Interviewer: What chemical problem does this site pose?

Designer: A binder has to cover exposed hydrophobic side chains on helices and a neighbouring loop, while accommodating the charged residues around them. The target is ATP-binding cassette sub-family A member 10-like from Wasmannia auropunctata, possibly just one domain of it, and the binder is a nanobody. Every structure and outcome here is computed, with no binding measurements behind it.

Interviewer: The target sequence is: MVFPDLTVFEQIEFFGLLKAENKTRDKVREDIRALLAKLKLSEKKDFLPSKLSGGQQKRLCLGMALIGDAS

The starting nanobody, numbered sequentially rather than by an antibody scheme, is: DVQLVESGGGLVQAGGSLGLSCAASGTISSINAMGWYRQAPGKQREMVATSPSVGFTLYADSAKGRFTISRDNAKNTVYLQMNSLKPEDTAVYYCNYLAVRRGRKYYDYWGQGTQVTVSS

Folding the sequences together gives this model.
């Protein structure tokens, strides 16, 4: 389940901020762009979740879980 | 403004349990997360568990299986039940409230911290 009023990018950013207290916001955003590319969601970054297919929503949820675990 | 009131810390023997609570008051956003972070001496603050207003809870690996976060939205209160405590859990535990407001600005607020000490 996701925040319906946040875009794909914003959903992941919210969760990144919960995990990434020691990173700047610029670093969090850089990590999001890389993660979106890995998830094949870069073209959907500004979409609300309602505009996503079920497979894309599953990959969005995966991104929310993975952000901040990088390296 | 949001104010956070934490309670429940203390001294406990290894293997014991403690419950923490944190009540938020003031201007509450519908898009928020409440959670617990901890800081041991000489270490950086780390996430322990967080509960977004919508979506899944997050746990640090060190907390999984031992700690349970829960949330009472009517009271804007978050709880952390800590079981099977280890000396490594010794830290100051801080309540955190992260919110998003119109204009997509993020605001976070921190409690004063409560000491948890686990003796061997």

Each round alters the template, meaning the best design so far, and is compared with it. What happens with V54G+L98H?

Designer: V54 in CDR2 rests against the target's M1, V2 and F3, and L98 in CDR3 against its F14 and L18. Predicted binding is improved, and this becomes the template. G54 only grazes the target, while H98 keeps leucine's contacts, adds L17 and hydrogen-bonds to the F14 backbone. Binder F56 also reaches target V2 and C61. The new hydrogen bond and a less crowded CDR2 may both help, but their effects cannot be separated.

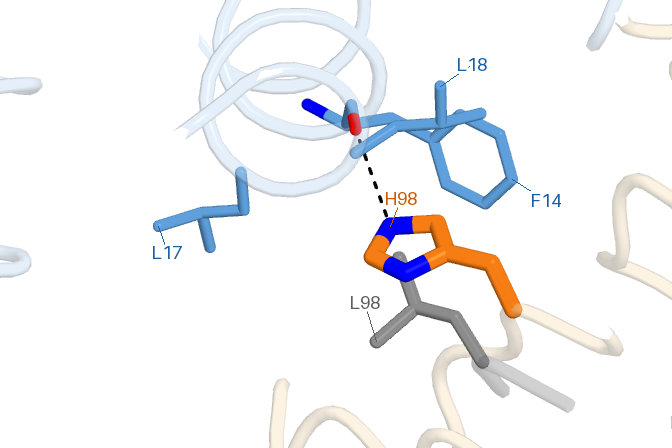
L98H beside target F14, L17 and L18, with the old side chain gray, the new one orange and target residues blue. These views use one predicted model apiece and draw its polar contacts as dashes; a bond that most other predictions lack is treated as absent in the text.

Interviewer: What about N32V in CDR1?

Designer: N32 only brushes target F3 and F14. With valine, predicted binding is sharply reduced, and no reliable bound arrangement emerges. Such faint contacts don't explain that; asparagine may support the loop's shape.

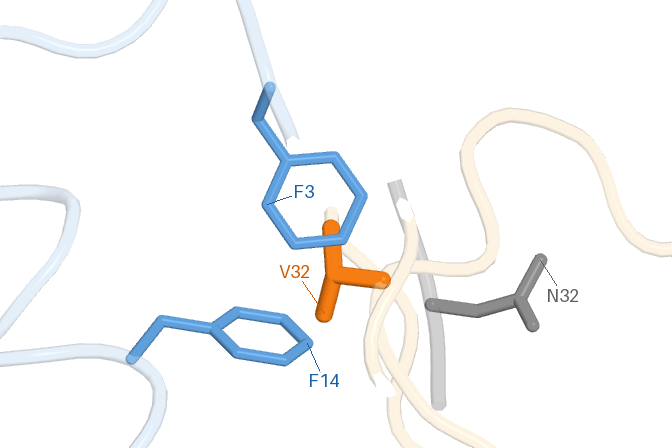
N32V laid onto the template's pose, near target F3 and F14.

Interviewer: And G54Y+G55D?

Designer: Both CDR2 glycines lightly touch target V2, and G54 also F3. The pair leaves predicted binding greatly reduced. Y54 lies against V2 and F3 and D55 skims M1, but binder F56 loses target A65. Glycine permits backbone angles that other residues resist, so replacing both may strain the turn.

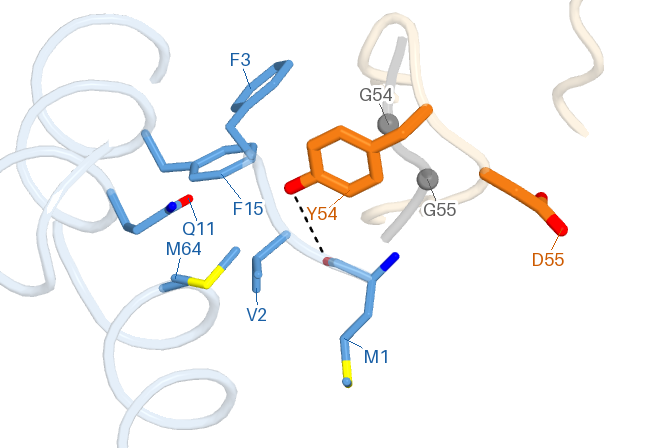
G54Y+G55D with target M1, V2, F3, Q11, F15 and M64.

Interviewer: How does P52Y fare?

Designer: P52 in CDR2 sits against target F3 and F15. Predicted binding is heavily reduced, and the complex has no dependable pose. Tyrosine is probably too large for that spot, and it also gives up proline's backbone rigidity.

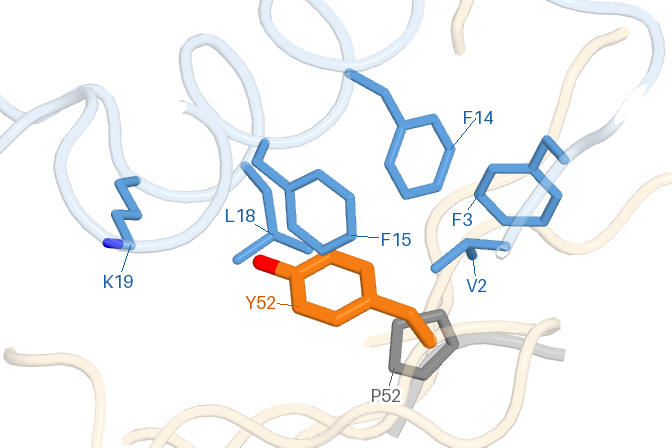
P52Y laid onto the template's pose, among target V2, F3, F14, F15, L18 and K19.

Interviewer: What does G54L do on its own?

Designer: It replaces the glycine that grazes target V2 and F3, and predicted binding is reduced. Leucine does contact M1, V2 and F3, but binder P52 loses target F3, and binder F56 trades V2 for M1. The added side chain seems to compete with its neighbours for the same surface.

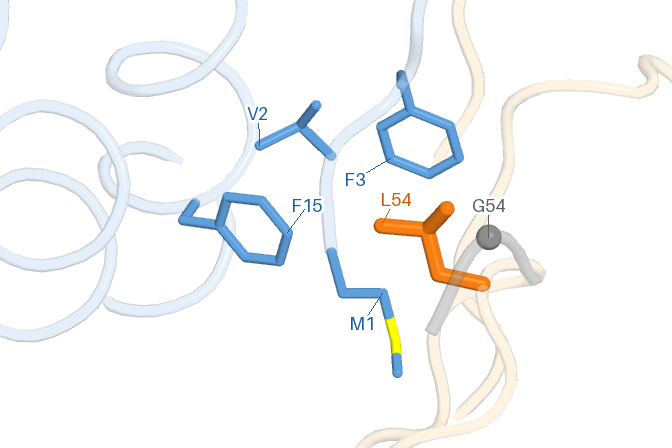
G54L beside target M1, V2, F3 and F15.

Interviewer: What about I31L, a change between isomers?

Designer: I31 in CDR1 spans target F3, L6 and F14. With leucine, predicted binding is reduced. Only the F3 contact survives there, and binder F56 loses target A65. Isoleucine branches closer to the backbone, which probably lets it fit this cluster more closely despite being no more hydrophobic.

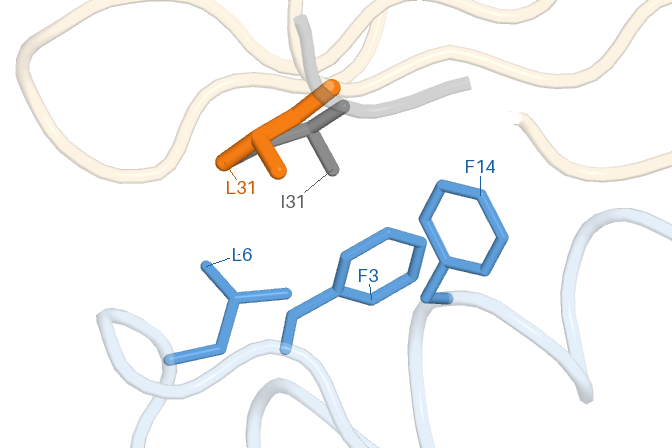
I31L with target F3, L6 and F14.

Interviewer: Where does G55L+R104Y lead?

Designer: G55 skims target V2. R104 in CDR3 forms a salt bridge with target E10, and its backbone hydrogen-bonds to target R25. Predicted binding is reduced by a wide margin. L55 reaches F3, but Y104 hardly meets E10, and binder F56 loses target V2 and C61. The missing charge pair is a likely cause, though the glycine change may contribute.

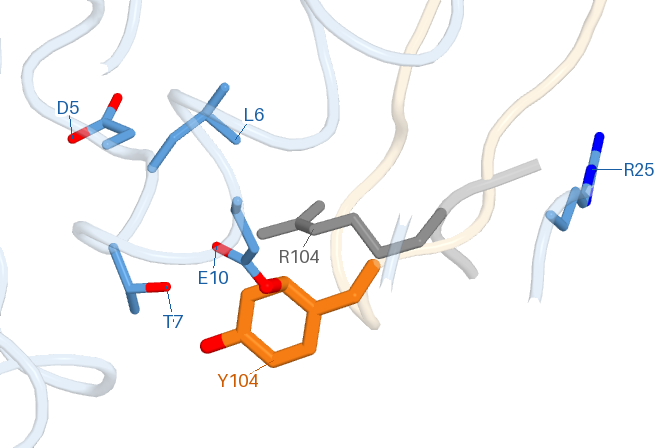
R104Y with target D5, L6, T7, E10 and R25.

Interviewer: And G54V+G55E, which brings back the original valine?

Designer: These are again the glycines at the edge of target V2 and F3. Here predicted binding is reduced. Neither new residue holds a lasting contact, and binder F56 loses target C61 and A65. The turn may be shifting, although either change could be responsible.

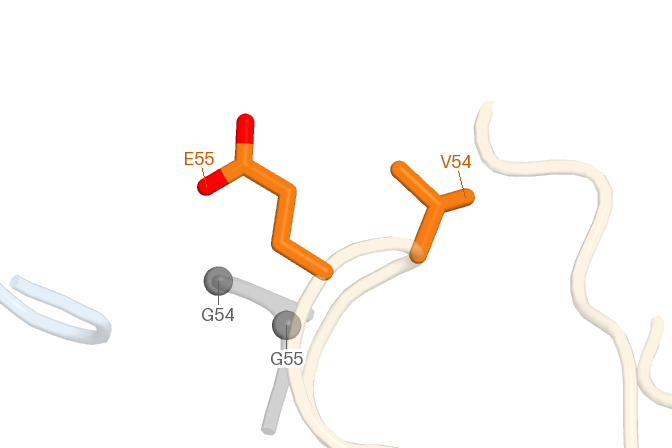
G54V+G55E, with the old binder laid onto the new pose and no target residue close enough to draw.

Interviewer: What does H98Y give?

Designer: H98 touches target F14, L17 and L18 and hydrogen-bonds to the F14 backbone. Tyrosine leaves predicted binding reduced. It contacts the same residues but lacks the hydrogen bond. That suggests histidine's ring places a polar atom at a distance that tyrosine's longer side chain cannot match.

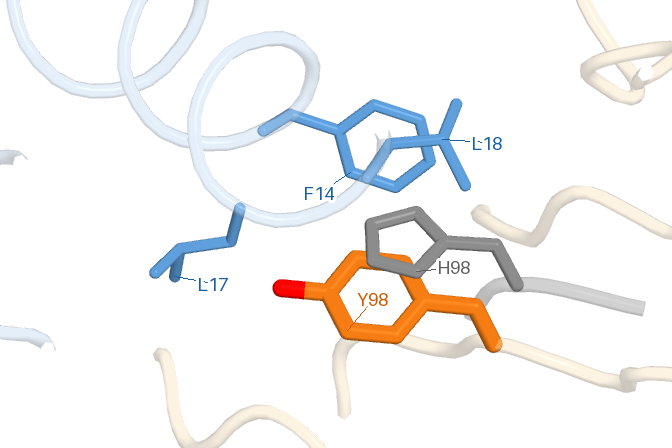
H98Y against target F14, L17 and L18.

Interviewer: How about N32D+G54H?

Designer: N32 brushes target F3 and F14, and G54 grazes V2 and F3. Predicted binding is reduced for the pair. D32 stays peripheral, while H54 lies against V2 and F3 and hydrogen-bonds to the V2 backbone. However, binder P52 loses target F3, and binder F56 loses V2 and C61. The new bond may not repay those losses, or the added charge at 32 may carry a cost.

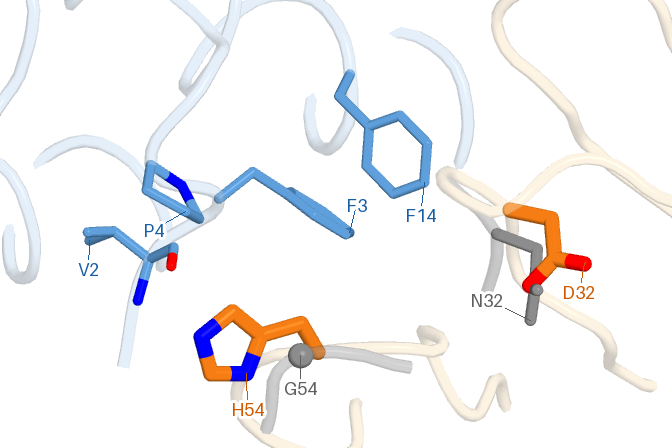
N32D+G54H with target V2, F3, P4 and F14.

Interviewer: What happens with G54T?

Designer: Glycine's light touch on target V2 and F3 is exchanged for a small polar side chain, and predicted binding is reduced. T54 contacts F3, while binder F56 loses target V2 and F15. As with leucine, a side chain here appears to disturb how F56 sits.

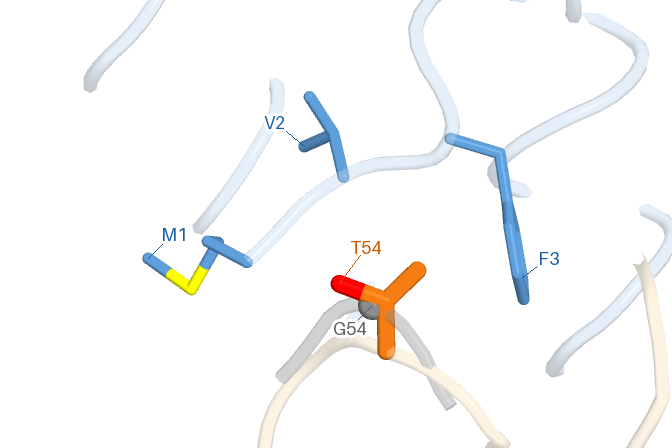
G54T beside target M1, V2 and F3.

Interviewer: What about changing that residue itself, with F56L?

Designer: F56 in CDR2 covers target V2, F15, C61, M64 and A65. Predicted binding is reduced. Leucine retains only V2, so hydrophobic character alone seems insufficient. The broad, flat ring is probably what bridges the target's loop and helices.

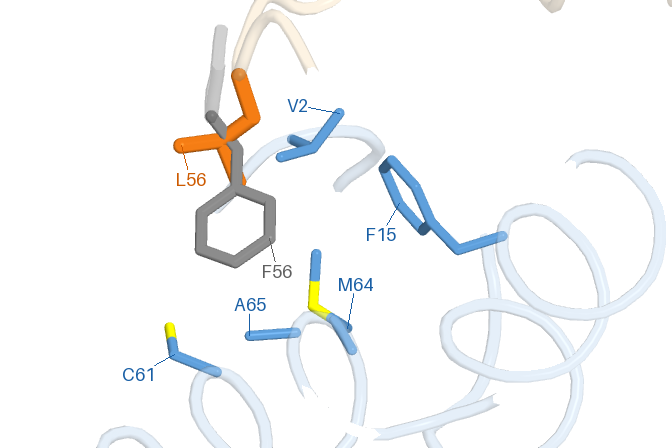
F56L with target V2, F15, C61, M64 and A65.

Interviewer: And R104N?

Designer: R104 lies along target E10 and pairs with its charge, with a backbone hydrogen bond to target R25. Asparagine leaves predicted binding severely reduced, with no trustworthy placement of the binder. This change isolates the arginine. Since tyrosine and asparagine are both neutral, the position likely needs positive charge with long reach.

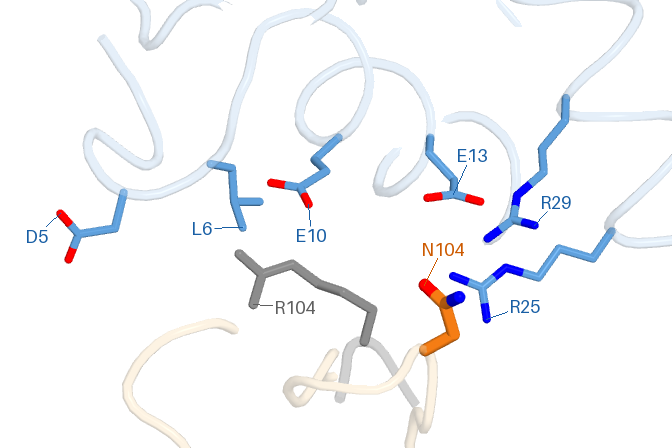
R104N laid onto the template's pose, near target D5, L6, E10, E13, R25 and R29.

Interviewer: What does L58N do?

Designer: L58 in CDR2 rests on target F15 and A65. Predicted binding is greatly reduced. N58 merely brushes F15 and K19, binder P52 loses target F3, and binder F56 loses V2 and C61. An amide is a poor cover for a phenyl ring, and the neighbouring contacts seem to loosen with it.

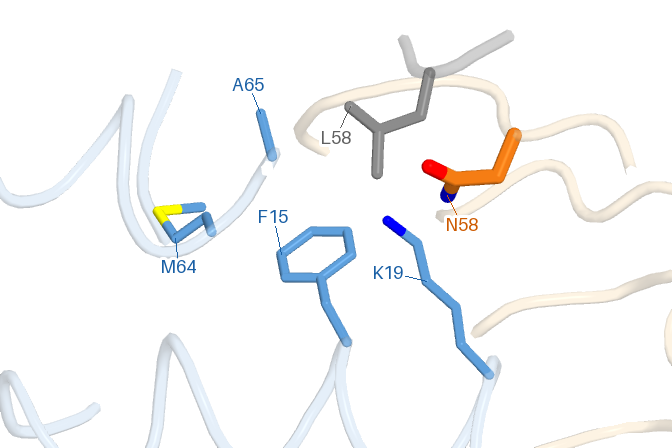
L58N with target F15, K19, M64 and A65.

Interviewer: How does Y106I fare?

Designer: Y106 in CDR3 lies against target E13, F14, L17 and R25. Predicted binding is improved, so I106 joins G54 and H98 in the template. Isoleucine keeps E13, F14 and L17, and its backbone hydrogen-bonds to R25. Binder R104 gains a hydrogen bond to the target's D5 backbone, although binder F56 loses target C61 and binder L58 loses A65. The smaller side chain may let CDR3 settle more closely.

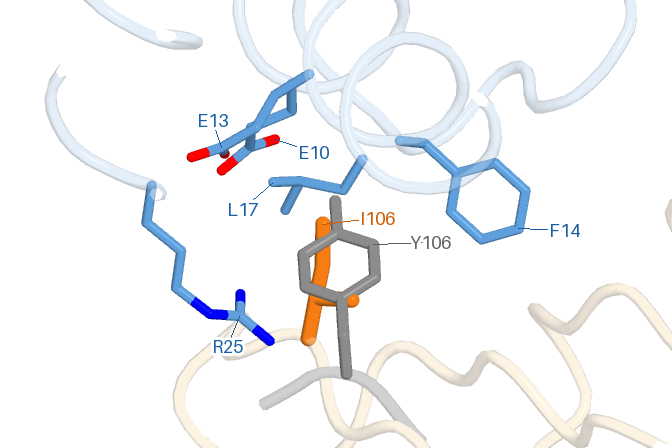
Y106I with target E10, E13, F14, L17 and R25.

Interviewer: What about A33F?

Designer: A33 in CDR1 is tucked against target F14 and L18. With phenylalanine, predicted binding is sharply reduced, and no credible pose is found. A methyl group already reaches the target here, so a ring probably has nowhere to go.

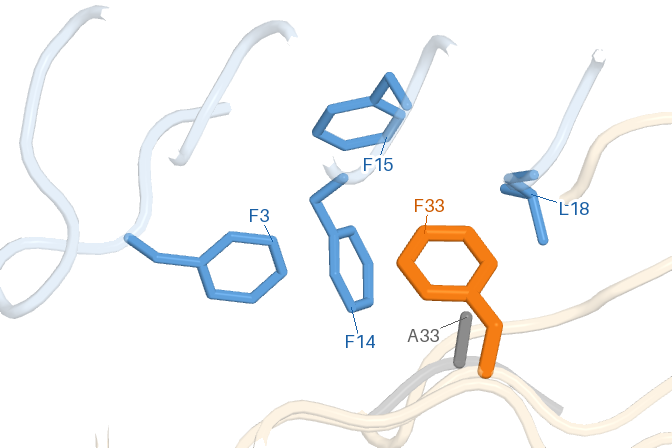
A33F with target F3, F14, F15 and L18.

Interviewer: And N32R+F56R?

Designer: N32 lightly touches target F3 and F14, while F56 now covers V2, F15, M64 and A65. Predicted binding is reduced drastically, again without a reliable pose. Putting a charge on that hydrophobic patch is likely costly, but changing N32 alone also disrupts the pose with valine, so neither arginine can be singled out.

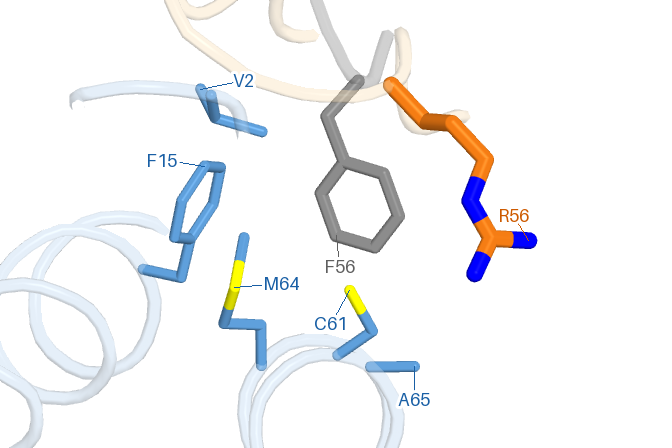
F56R laid onto the template's pose, with target V2, F15, C61, M64 and A65.

Interviewer: Which design comes out best overall?

Designer: The one carrying V54G+L98H+Y106I. Its predicted binding is greatly improved over the start, though confidence in the modelled interface is only moderate. Its sequence is: DVQLVESGGGLVQAGGSLGLSCAASGTISSINAMGWYRQAPGKQREMVATSPSGGFTLYADSAKGRFTISRDNAKNTVYLQMNSLKPEDTAVYYCNYHAVRRGRKIYDYWGQGTQVTVSS

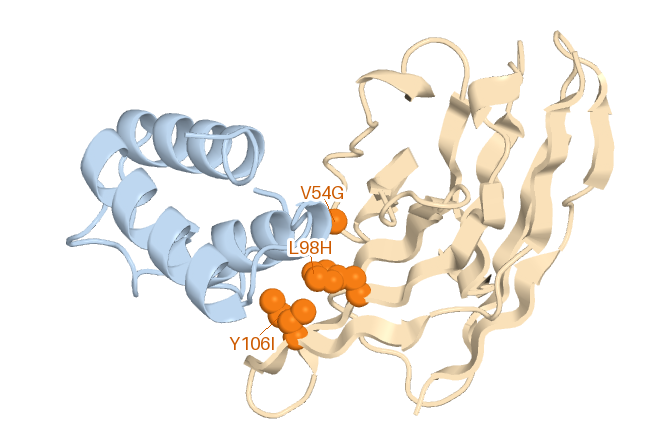
The whole final complex, with the target pale blue, the binder pale orange and side chains that differ from the start as orange spheres.

Interviewer: So what does this target want from a binder?

Designer: The predictions favor closely fitted cover for the target's F3, F14, F15, L17 and L18. On the binder, that means branched isoleucines at 31 and 106, a small alanine at 33, proline at 52, an aromatic ring at 56 and a hydrophobic leucine at 58. They also favor well-placed polar groups: histidine at 98 for the target's F14 backbone, and arginine at 104 for its E10.

Other binder contacts are present but untested. V100 touches target F14, D108 pairs with target R25, and framework residues Y37 and Q44 hydrogen-bond to the target's L18 backbone and N22, respectively.

The predictions favor keeping the binder's N32 and the glycines at 54 and 55, though 55 is never changed alone. They argue against bulky rings at 33 or 52, a polar residue at 58, a neutral one at 104, and side chains at 54 that gain contacts at their neighbours' expense.